# Fitting a nanobody to an acyl carrier protein

A phenylalanine sits beside a tryptophan in a short helical stretch of the target, an acyl carrier protein from Pseudomonadota, and marks the site where a nanobody is modelled to bind. Every structure and every effect on binding described here is computed, and none is measured.

Target sequence: MRNDNGDMPSKDQVIETVLDILVRITGLDEREQLSGATNPAKDLHVDTDDLSVFIAEVERHFHIDAPQVEWFGIDGTIESVSSLVLRHLSK

Starting nanobody: QVQLVESGGGLVQAGGSLRLSCAASGFTFGNVIMWWYRQAPGKEREWVAAIDNKVSETWYADSVKGRFTISRDNAKNTVYLQMNSLKPEDTAVYYCNVRDIGIGFFGDQYWGQGTQVTVSA

This is the structural model for those sequences.
């Protein structure tokens, strides 16, 4: 997804995109109930295989390649995923 | 109940060294990664170093490579961060963190209270 405001999307824009990816992977019906505070594993019980697909799709969409140790280190909220994405978009 | 207690912080001059410790209890060192994170005023918390449960893999952020060394002593359930060649930009609260990676991504993680490191010019 291309940023309309230049090279770097806002955190809110990244959050919305990451939520859209989550909905596509999981098939959830209630997109509007999700937010940056959502943790797919803890709040939605997304299983390990789907989490791996979700991470891969986020990396593919944003063209980033974050070390796996960083993915293990975040708390798993959509906001934390989005912050990881932003850190890697600058390179 | 998982408990992580950091110690060893303090005030040090640029170029100096400090050794941080994190005493862990309430879990078995099984399939885990332990991290050191830091948070400087006005900045987001960032990872600094990580070590796995077998002491076969260590990882470092680019900003600390060659200056910081993470290690652990499984007999004491303690993780260390040796910080050498300290710079004013290393000033932050340093946090210990643990995650059981055997259960996959985005699971529970546990934090210590943090220890202040201040590096004066």
């Amino acid at each position: 997804m291309r940023n309309d405001n230049g090279d770097m999307p806002s955190k809110d824009q990244v959050i919305e995109t990451v939520l859209d990816i989550l909905v596509r992977i999981t098939g959830l019906d209630e997109r509007e109930q999700l937010s940056g505070a959502t943790n797919p594993a803890k709040d939605l019980h997304v299983d390990t295989d789907d989490l791996s697909v979700f991470i891969a799709e986020v990396e593919r969409h944003f063209h980033i390649d974050a070390p796996q140790v960083e993915w293990f280190g975040i708390d798993g909220t959509i906001e934390s995923v989005s912050s990881l994405v932003l850190r890697h978009l600058s390179k | 109940q998982v408990q992580l207690v950091e110690s060893g912080g303090g005030l040090v001059q640029a170029g100096g060294s400090l050794r941080l410790s994190c005493a862990a209890s309430g879990f078995t060192f099984g399939n885990v990664i332990m991290w050191w994170y830091r948070q400087a005023p006005g900045k987001e918390r960032e990872w600094v170093a990580a070590i796995d449960n077998k002491v076969s893999e260590t990882w470092y952020a680019d900003s600390v490579k060659g200056r910081f060394t993470i290690s652990r002593d499984n007999a004491k359930n303690t993780v260390y961060l040796q910080m050498n060649s300290l710079k004013p930009e290393d000033t932050a609260v340093y946090y210990c963190n643990v995650r059981d990676i055997g259960i996959g991504f985005f699971g529970d993680q546990y934090w210590g209270q943090g220890t202040q490191v201040t590096v004066s010019a």

Residues are numbered sequentially along each chain, without an antibody numbering scheme. Mutations are always in the nanobody, and each variant is compared with the parent sequence, the best design up to that point.

## 1. Positions 35 and 108

Good or bad for binding: tryptophan 35 to leucine with aspartate 108 to tyrosine? Very bad, the prediction says.

In the parent, Trp35 in CDR1 covers the target's Val69, Phe72 and Gly73, while Asp108 in CDR3 forms a salt bridge with the target's Lys42. The variant has no reliable docked structure. Leucine offers less surface and tyrosine lacks the charge, so either could be responsible. The parent stays.

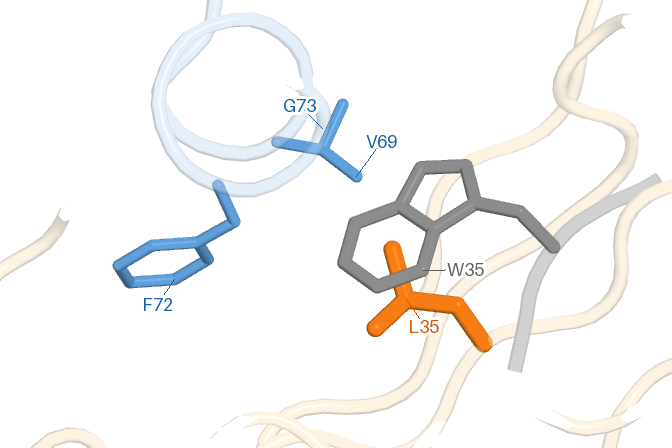
Tryptophan 35 to leucine near the target's Val69, Phe72 and Gly73, with the old side chain gray, the new one orange and target residues blue. These views use one predicted model apiece and draw its polar contacts as dashes; a bond that most other predictions lack is treated as absent in the text.

## 2. Positions 105 and 109

Would ordering phenylalanine 105 to tyrosine with glutamine 109 to methionine give a better binder? Yes, a better one is predicted.

Both positions are in CDR3. Tyr105 keeps the ring's contacts with the target's Ile55, Gln68, Trp71 and Phe72, and adds a hydrogen bond to Gln68. Gln109 lay against the target's Asp75, whereas the flexible, nonpolar Met109 also reaches Gly73 and Ile74. The nanobody's framework residue Trp47 gains contact with Val69 too. Either mutation could contribute, and both enter the parent sequence.

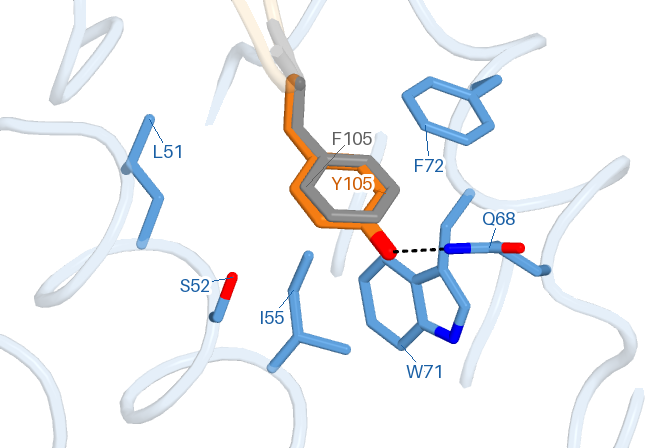
Phenylalanine 105 to tyrosine among the target's Ile55, Gln68, Trp71 and Phe72.

## 3. Positions 101 and 106

Imagine a variant differing from the parent only by isoleucine 101 to serine and phenylalanine 106 to valine. How would its affinity compare? Predicted affinity is much lower.

These CDR3 residues supply hydrophobic contact: Ile101 rests on the target's Phe72, and Phe106 nestles among its Leu51, Phe54, Ile55, Trp71, Ile74 and Gly76. With both shortened, no convincing complex forms, probably because too little nonpolar surface is buried. Neither mutation is kept.

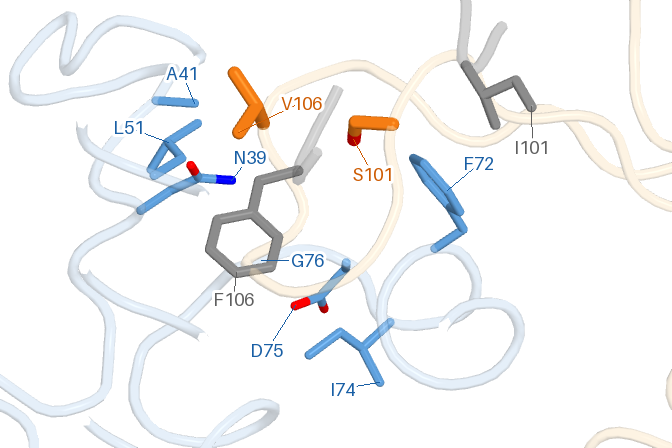
Phenylalanine 106 to valine and isoleucine 101 to serine, overlaid on the parent's pose near the target's Leu51, Phe72 and Ile74.

## 4. Positions 99, 106 and 108

Are arginine 99 to leucine, phenylalanine 106 to leucine and aspartate 108 to glutamate good or bad for binding? Together they are predicted to be very bad.

Arg99 in CDR3 hydrogen-bonds to the backbone of the target's Phe72 and Ile74, which a leucine side chain cannot do. Leu106 lacks the aromatic ring, and Glu108 holds its charge on a longer arm. The variant's placement is too uncertain to separate these effects, and it is dropped.

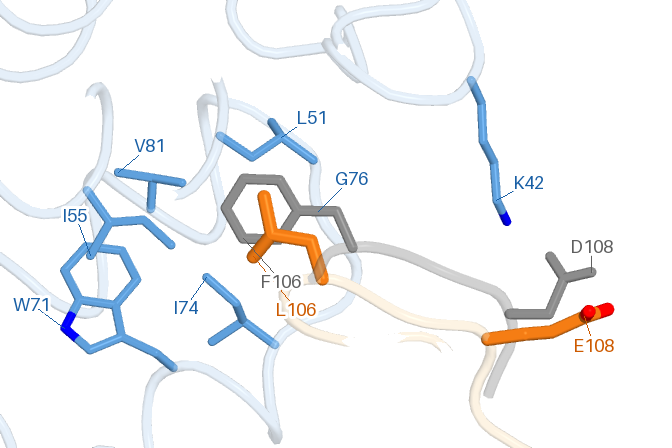
Phenylalanine 106 to leucine and aspartate 108 to glutamate near the target's Lys42, Leu51, Ile55 and Ile74.

## 5. Positions 59, 99 and 103

Would tryptophan 59 to isoleucine, arginine 99 to threonine and isoleucine 103 to proline make a better binder? No, a far worse one is expected.

Trp59 in CDR2 lies against the target's Val69, while Ile103 in CDR3 only grazes Thr48. No trustworthy pose emerges for the variant. Threonine is probably too short to replace the backbone bonds of Arg99, though the lost ring or a proline-stiffened loop could also matter. The parent stands.

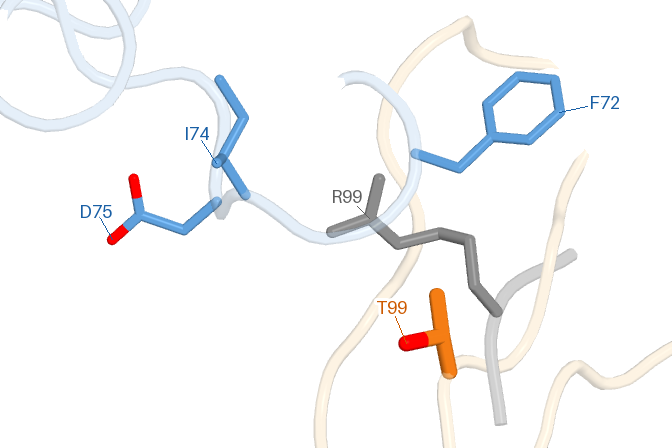
Arginine 99 to threonine beside the target's Phe72, Ile74 and Asp75.

## 6. Positions 99 and 105

Suppose the only differences are arginine 99 to glutamine and tyrosine 105 to serine. How would affinity compare? Computed affinity falls far below the parent's.

The variant cannot be docked with confidence. Glutamine can donate hydrogen bonds but is shorter than arginine and uncharged. Serine retains a hydroxyl without the ring that packs against the target and carries that group to its Gln68. Polar groups alone seem insufficient, and both mutations are discarded.

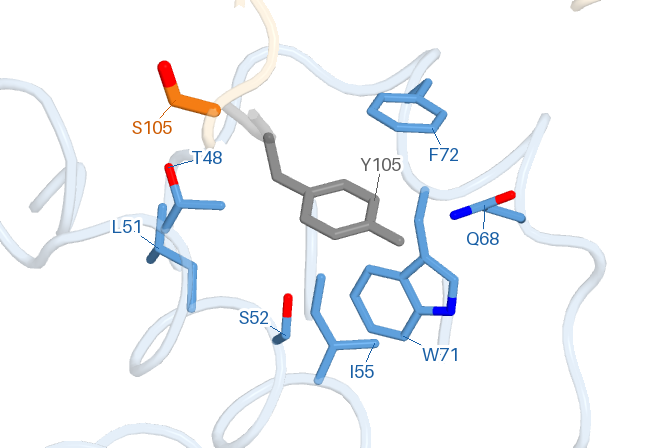
Tyrosine 105 to serine, overlaid on the parent's pose near the target's Ile55, Gln68, Trp71 and Phe72.

## 7. Positions 99, 101 and 109

Good or bad for binding: arginine 99 to lysine, isoleucine 101 to leucine and methionine 109 to glutamine? Bad, in the prediction.

Here Lys99 touches the target's Phe72 and Gly73 without making arginine's backbone bonds, and Leu101 loses steady contact with Phe72. Gln109 trades methionine's packing for a hydrogen bond to the backbone of Ile74. The nanobody's Tyr105 gains contact with Leu51, but the losses apparently weigh more. The parent is retained.

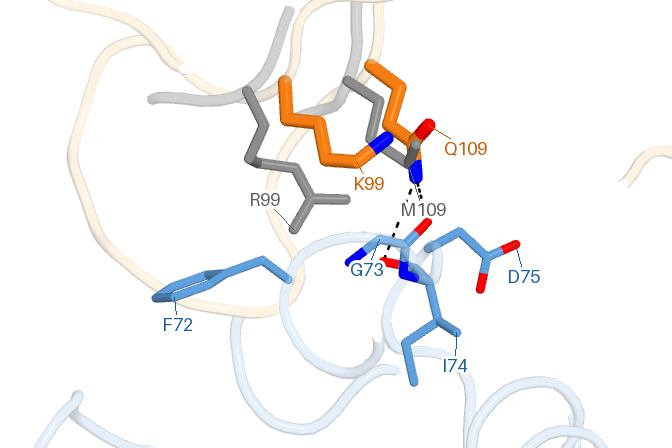
Methionine 109 to glutamine and arginine 99 to lysine along the target's Phe72, Gly73, Ile74 and Asp75.

## 8. Positions 34, 99 and 103

Would ordering methionine 34 to aspartate, arginine 99 to lysine and isoleucine 103 to tyrosine give a better binder? Yes, according to the prediction.

This time Lys99 does bond to the backbone of the target's Phe72 and Ile74, so its behavior seems to depend on its neighbors. Position 34 in CDR1 makes no lasting target contact before or after, and Tyr103 still just brushes Thr48. The nanobody's unmutated Phe106 gains the target's Pro40 and Ala41 while leaving Trp71. A reseated CDR3 may explain the gain, though no single mutation can be credited. All three join the parent sequence.

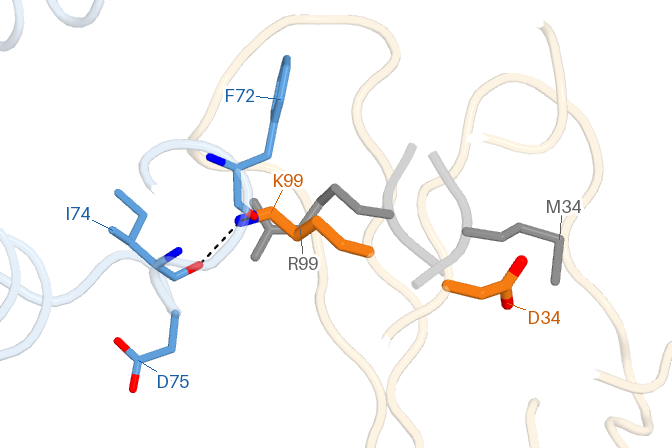
Arginine 99 to lysine and methionine 34 to aspartate, shown with the target's Phe72, Ile74 and Asp75.

## 9. Positions 30, 33 and 103

Imagine changing only glycine 30 to serine, isoleucine 33 to valine and tyrosine 103 to arginine. How would affinity compare? It is predicted to be much lower.

The parent's Ile33 in CDR1 presses on the target's Phe72, whereas the shorter valine merely skims Val69. Position 30 stays clear of the target, and Arg103 loses the faint contact with Thr48. The nanobody's Phe106 moves from Pro40 and Ala41 toward Trp71 and Val81. That shift and the thinner cover on Phe72 are plausible causes. The variant is set aside.

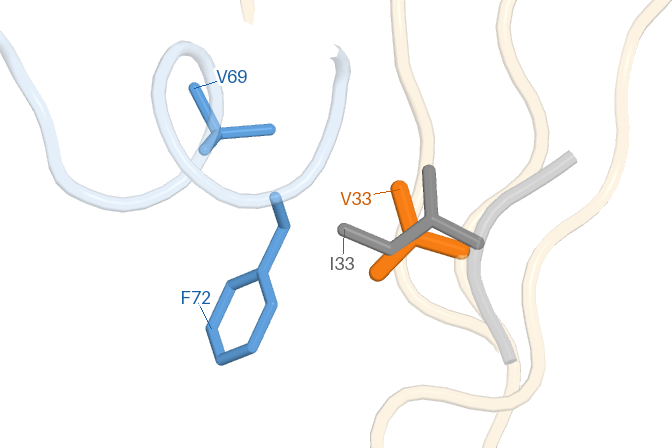
Isoleucine 33 to valine near the target's Val69 and Phe72.

## 10. Positions 99 and 105

Is lysine 99 to arginine with tyrosine 105 to phenylalanine good or bad for binding? The modelled effect is very bad.

Both mutations restore starting residues. Arg99 keeps the backbone bonds, and Phe105 keeps the ring contacts but cannot hydrogen-bond to the target's Gln68. The nanobody's Phe106 again leaves Pro40 and Ala41 for Trp71, while gaining a backbone bond to Asn39. The missing hydroxyl and this shift may both count. Lys99 and Tyr105 stay.

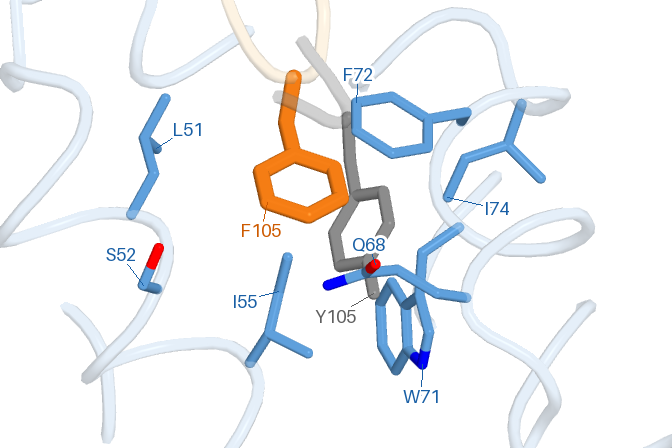
Tyrosine 105 to phenylalanine beside the target's Ile55, Gln68, Trp71 and Phe72.

## 11. Positions 104, 105 and 108

Would glycine 104 to serine, tyrosine 105 to phenylalanine and aspartate 108 to phenylalanine give a better binder? No, the predicted binder is far worse.

The variant finds no dependable position on the target. It lacks both the hydroxyl that bonds to the target's Gln68 and the charge that pairs with Lys42. Replacing Gly104, which lightly touches Phe72, may also restrict how CDR3 bends. None of the mutations is adopted.

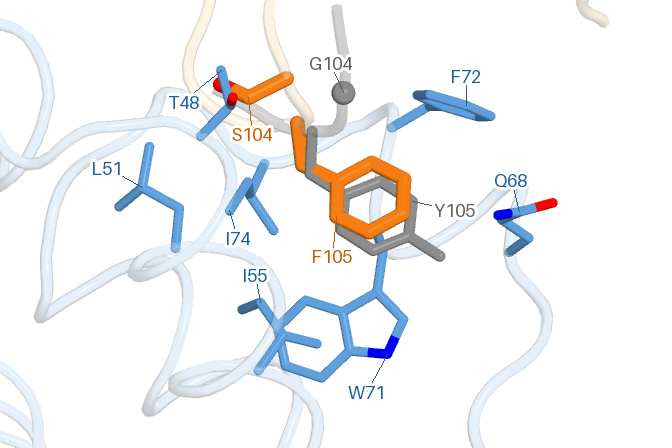
Tyrosine 105 to phenylalanine and glycine 104 to serine near the target's Gln68, Trp71 and Phe72.

## 12. Positions 35, 104 and 109

Take a variant with only tryptophan 35 to tyrosine, glycine 104 to isoleucine and methionine 109 to isoleucine. How would its affinity compare? Expected affinity is much lower.

Tyr35 gains hydrogen bonds to the backbone of the target's Val69 and Gly73 but no longer covers Phe72. Ile104 scarcely touches Phe72, and Ile109 keeps methionine's partners. Elsewhere in the nanobody, Ile101 loses Phe72, Lys99 loses its bond to Ile74, and Phe106 loses Pro40. The new bonds apparently cannot make up for these losses, and the parent remains.

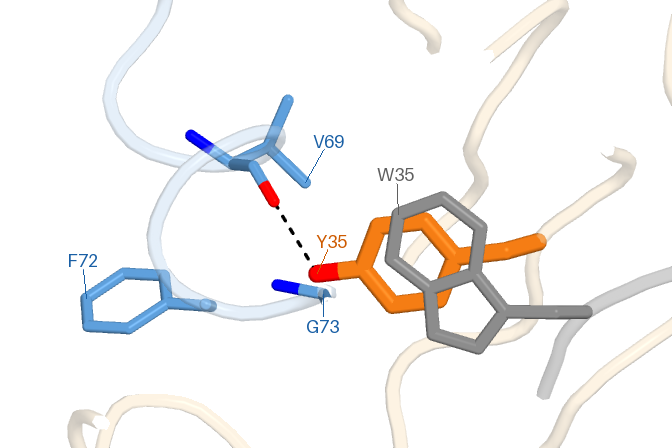
Tryptophan 35 to tyrosine against the target's Val69, Phe72 and Gly73.

## 13. Positions 33, 106 and 108

Good or bad for binding: isoleucine 33 to asparagine, phenylalanine 106 to tyrosine and aspartate 108 to proline? Very bad, as computed.

No credible complex results. Asparagine puts a polar group where isoleucine met the target's Phe72, and proline cannot form the salt bridge to Lys42. Tyr106 would bring a hydroxyl into a largely nonpolar pocket, where it may lack a partner. Any of these could hurt, and all are rejected.

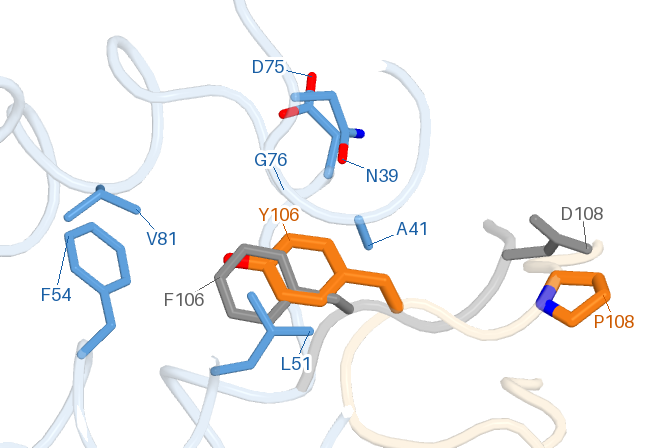
Phenylalanine 106 to tyrosine and aspartate 108 to proline near the target's Ala41, Leu51, Phe54 and Asp75.

## 14. Positions 103 and 106

Would ordering tyrosine 103 to serine with phenylalanine 106 to histidine give a better binder? No, a much worse one is predicted.

Ser103 skims the target's Thr48 as tyrosine did. His106, however, abandons Leu51, Phe54, Ile55 and Ile74, lying instead against Ala41, Asp47 and Thr48 and bonding to the backbone of Val46. The nanobody's Lys99 and Met109 also lose their hold on Ile74. The smaller, more polar ring seems ill suited to the pocket. The parent is unchanged.

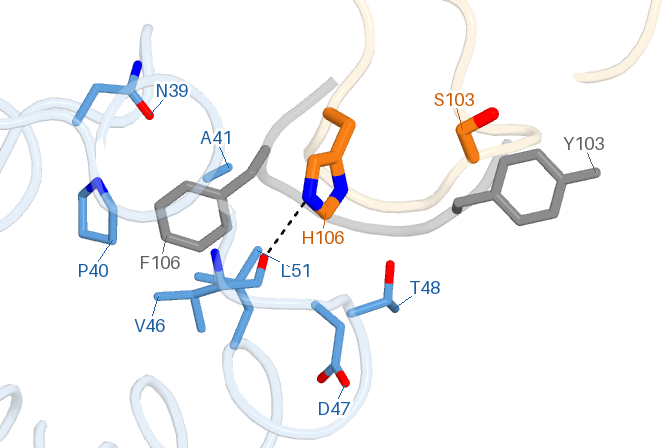
Phenylalanine 106 to histidine and tyrosine 103 to serine near the target's Ala41, Val46, Asp47 and Thr48.

## 15. Positions 106 and 109

Picture the parent with just phenylalanine 106 to threonine and methionine 109 to asparagine. How would affinity compare? It is computed to be far lower.

Shorter, polar side chains replace the hydrophobic residues that share the target's Ile74, and the variant has no well-supported pose. Threonine probably leaves the pocket underfilled, while asparagine may not span Gly73 to Asp75. Neither is carried forward.

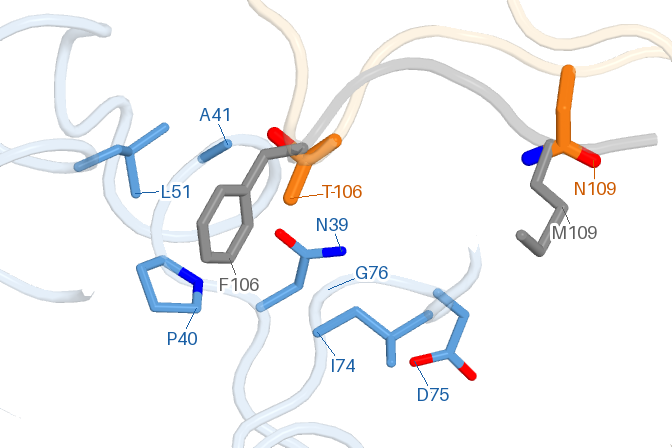
Phenylalanine 106 to threonine and methionine 109 to asparagine around the target's Leu51, Ile74, Asp75 and Gly76.

## 16. Positions 35 and 106

Is tryptophan 35 to leucine with phenylalanine 106 to leucine good or bad for binding? Very bad, by prediction.

Both positions remain hydrophobic, yet the variant fails to dock reliably. This suggests that size and flat ring shape matter over the target's Phe72, in the pocket by its Phe54, or at both places. Both aromatic residues stay.

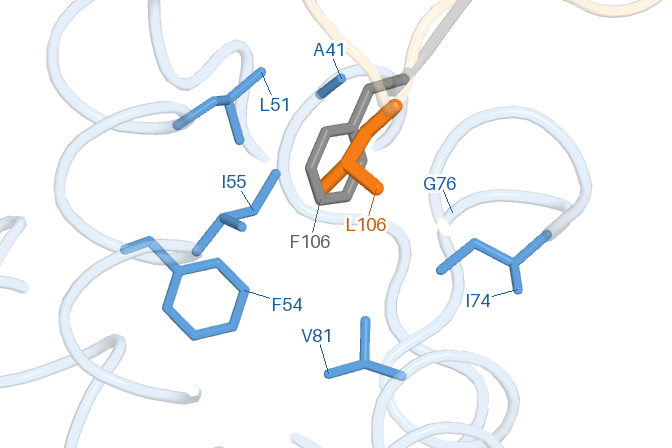
Phenylalanine 106 to leucine among the target's Leu51, Phe54, Ile55 and Ile74.

## 17. Positions 31, 54 and 102

Would asparagine 31 to aspartate, lysine 54 to glutamate and glycine 102 to threonine give a better binder? Yes, the prediction favors this variant.

These positions, in CDR1, CDR2 and CDR3 respectively, make no steady target contact before or after, so contacts do not explain the gain. Threonine might steady the loop, or the altered charge might act indirectly, but both ideas are guesses. All three mutations enter the parent sequence.

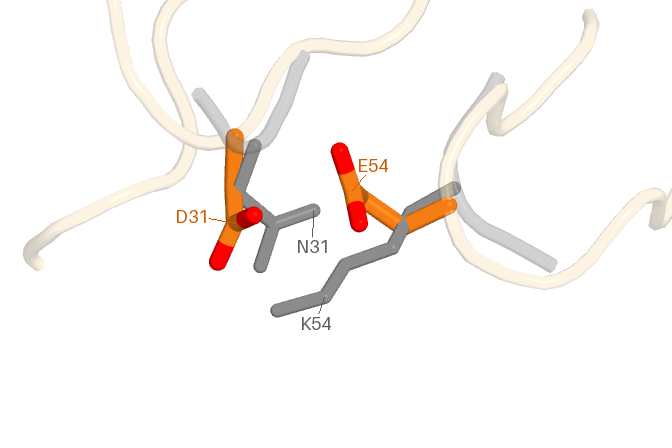
Asparagine 31 to aspartate and lysine 54 to glutamate, with no target residue close enough to draw.

## 18. Positions 56, 100 and 101

Imagine a variant differing only by serine 56 to glycine, aspartate 100 to glutamate and isoleucine 101 to leucine. How would its affinity compare? Predicted affinity is roughly unchanged.

Positions 56 in CDR2 and 100 in CDR3 stay off the interface. Unlike in variant 7, Leu101 holds the contact with the target's Phe72. The nanobody's Lys99 loses its bond to Phe72, perhaps offset as Tyr103, Tyr105 and Phe106 pick up Ala41, Ile74 and Val81 respectively. The parent is kept.

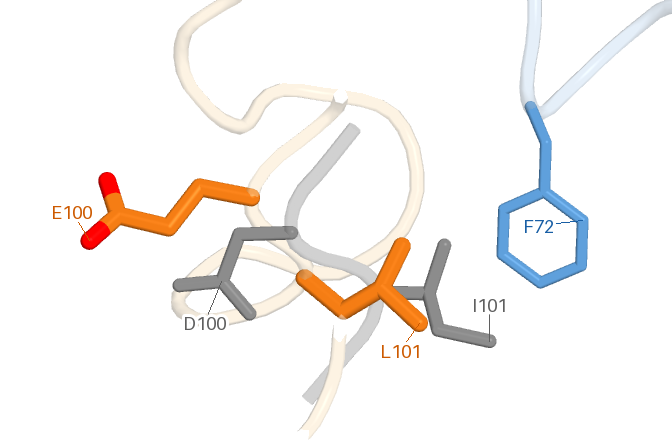
Isoleucine 101 to leucine and aspartate 100 to glutamate, shown with the target's Phe72.

## What this target wants

The best design is variant 17, which combines its own mutations with those of variants 2 and 8. Its interface is modelled with confidence, and it is predicted to bind far better than the starting nanobody.

Final nanobody: QVQLVESGGGLVQAGGSLRLSCAASGFTFGDVIDWWYRQAPGKEREWVAAIDNEVSETWYADSVKGRFTISRDNAKNTVYLQMNSLKPEDTAVYYCNVKDITYGYFGDMYWGQGTQVTVSA

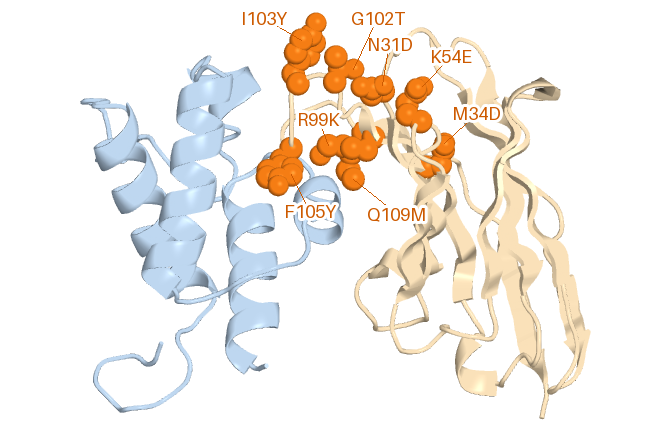
The whole final complex, with the target pale blue, the nanobody pale orange and side chains that differ from the start as orange spheres.

The predictions favor an interface built around aromatic residues. Phe106 fills the pocket lined by the target's Pro40, Ala41, Leu51, Phe54, Ile55 and Ile74. Tyr105 packs against Ile55, Trp71 and Phe72 while hydrogen-bonding to Gln68. Trp35, Ile33 and Ile101 cover the target's Phe72, with leucine tolerable at 101 in one setting, and Trp47 and Trp59 cover Val69.

Around this core, the favored designs place a long, positive hydrogen-bond donor at 99, lysine in the best, against the backbone of the target's Phe72 and Ile74. The framework's Tyr37 bonds to the backbone of Gly73, Met109 lies along Gly73 to Asp75, and Asp108 pairs with Lys42.

The predictions disfavor variants that replace Phe106 or Trp35, remove the hydroxyl of Tyr105, put an uncharged residue at 99, or alter Asp108 or Gly104. Because every mutation comes with others, these are patterns rather than isolated effects. They point toward preserving the rings and their polar supports, and varying the loop positions around them.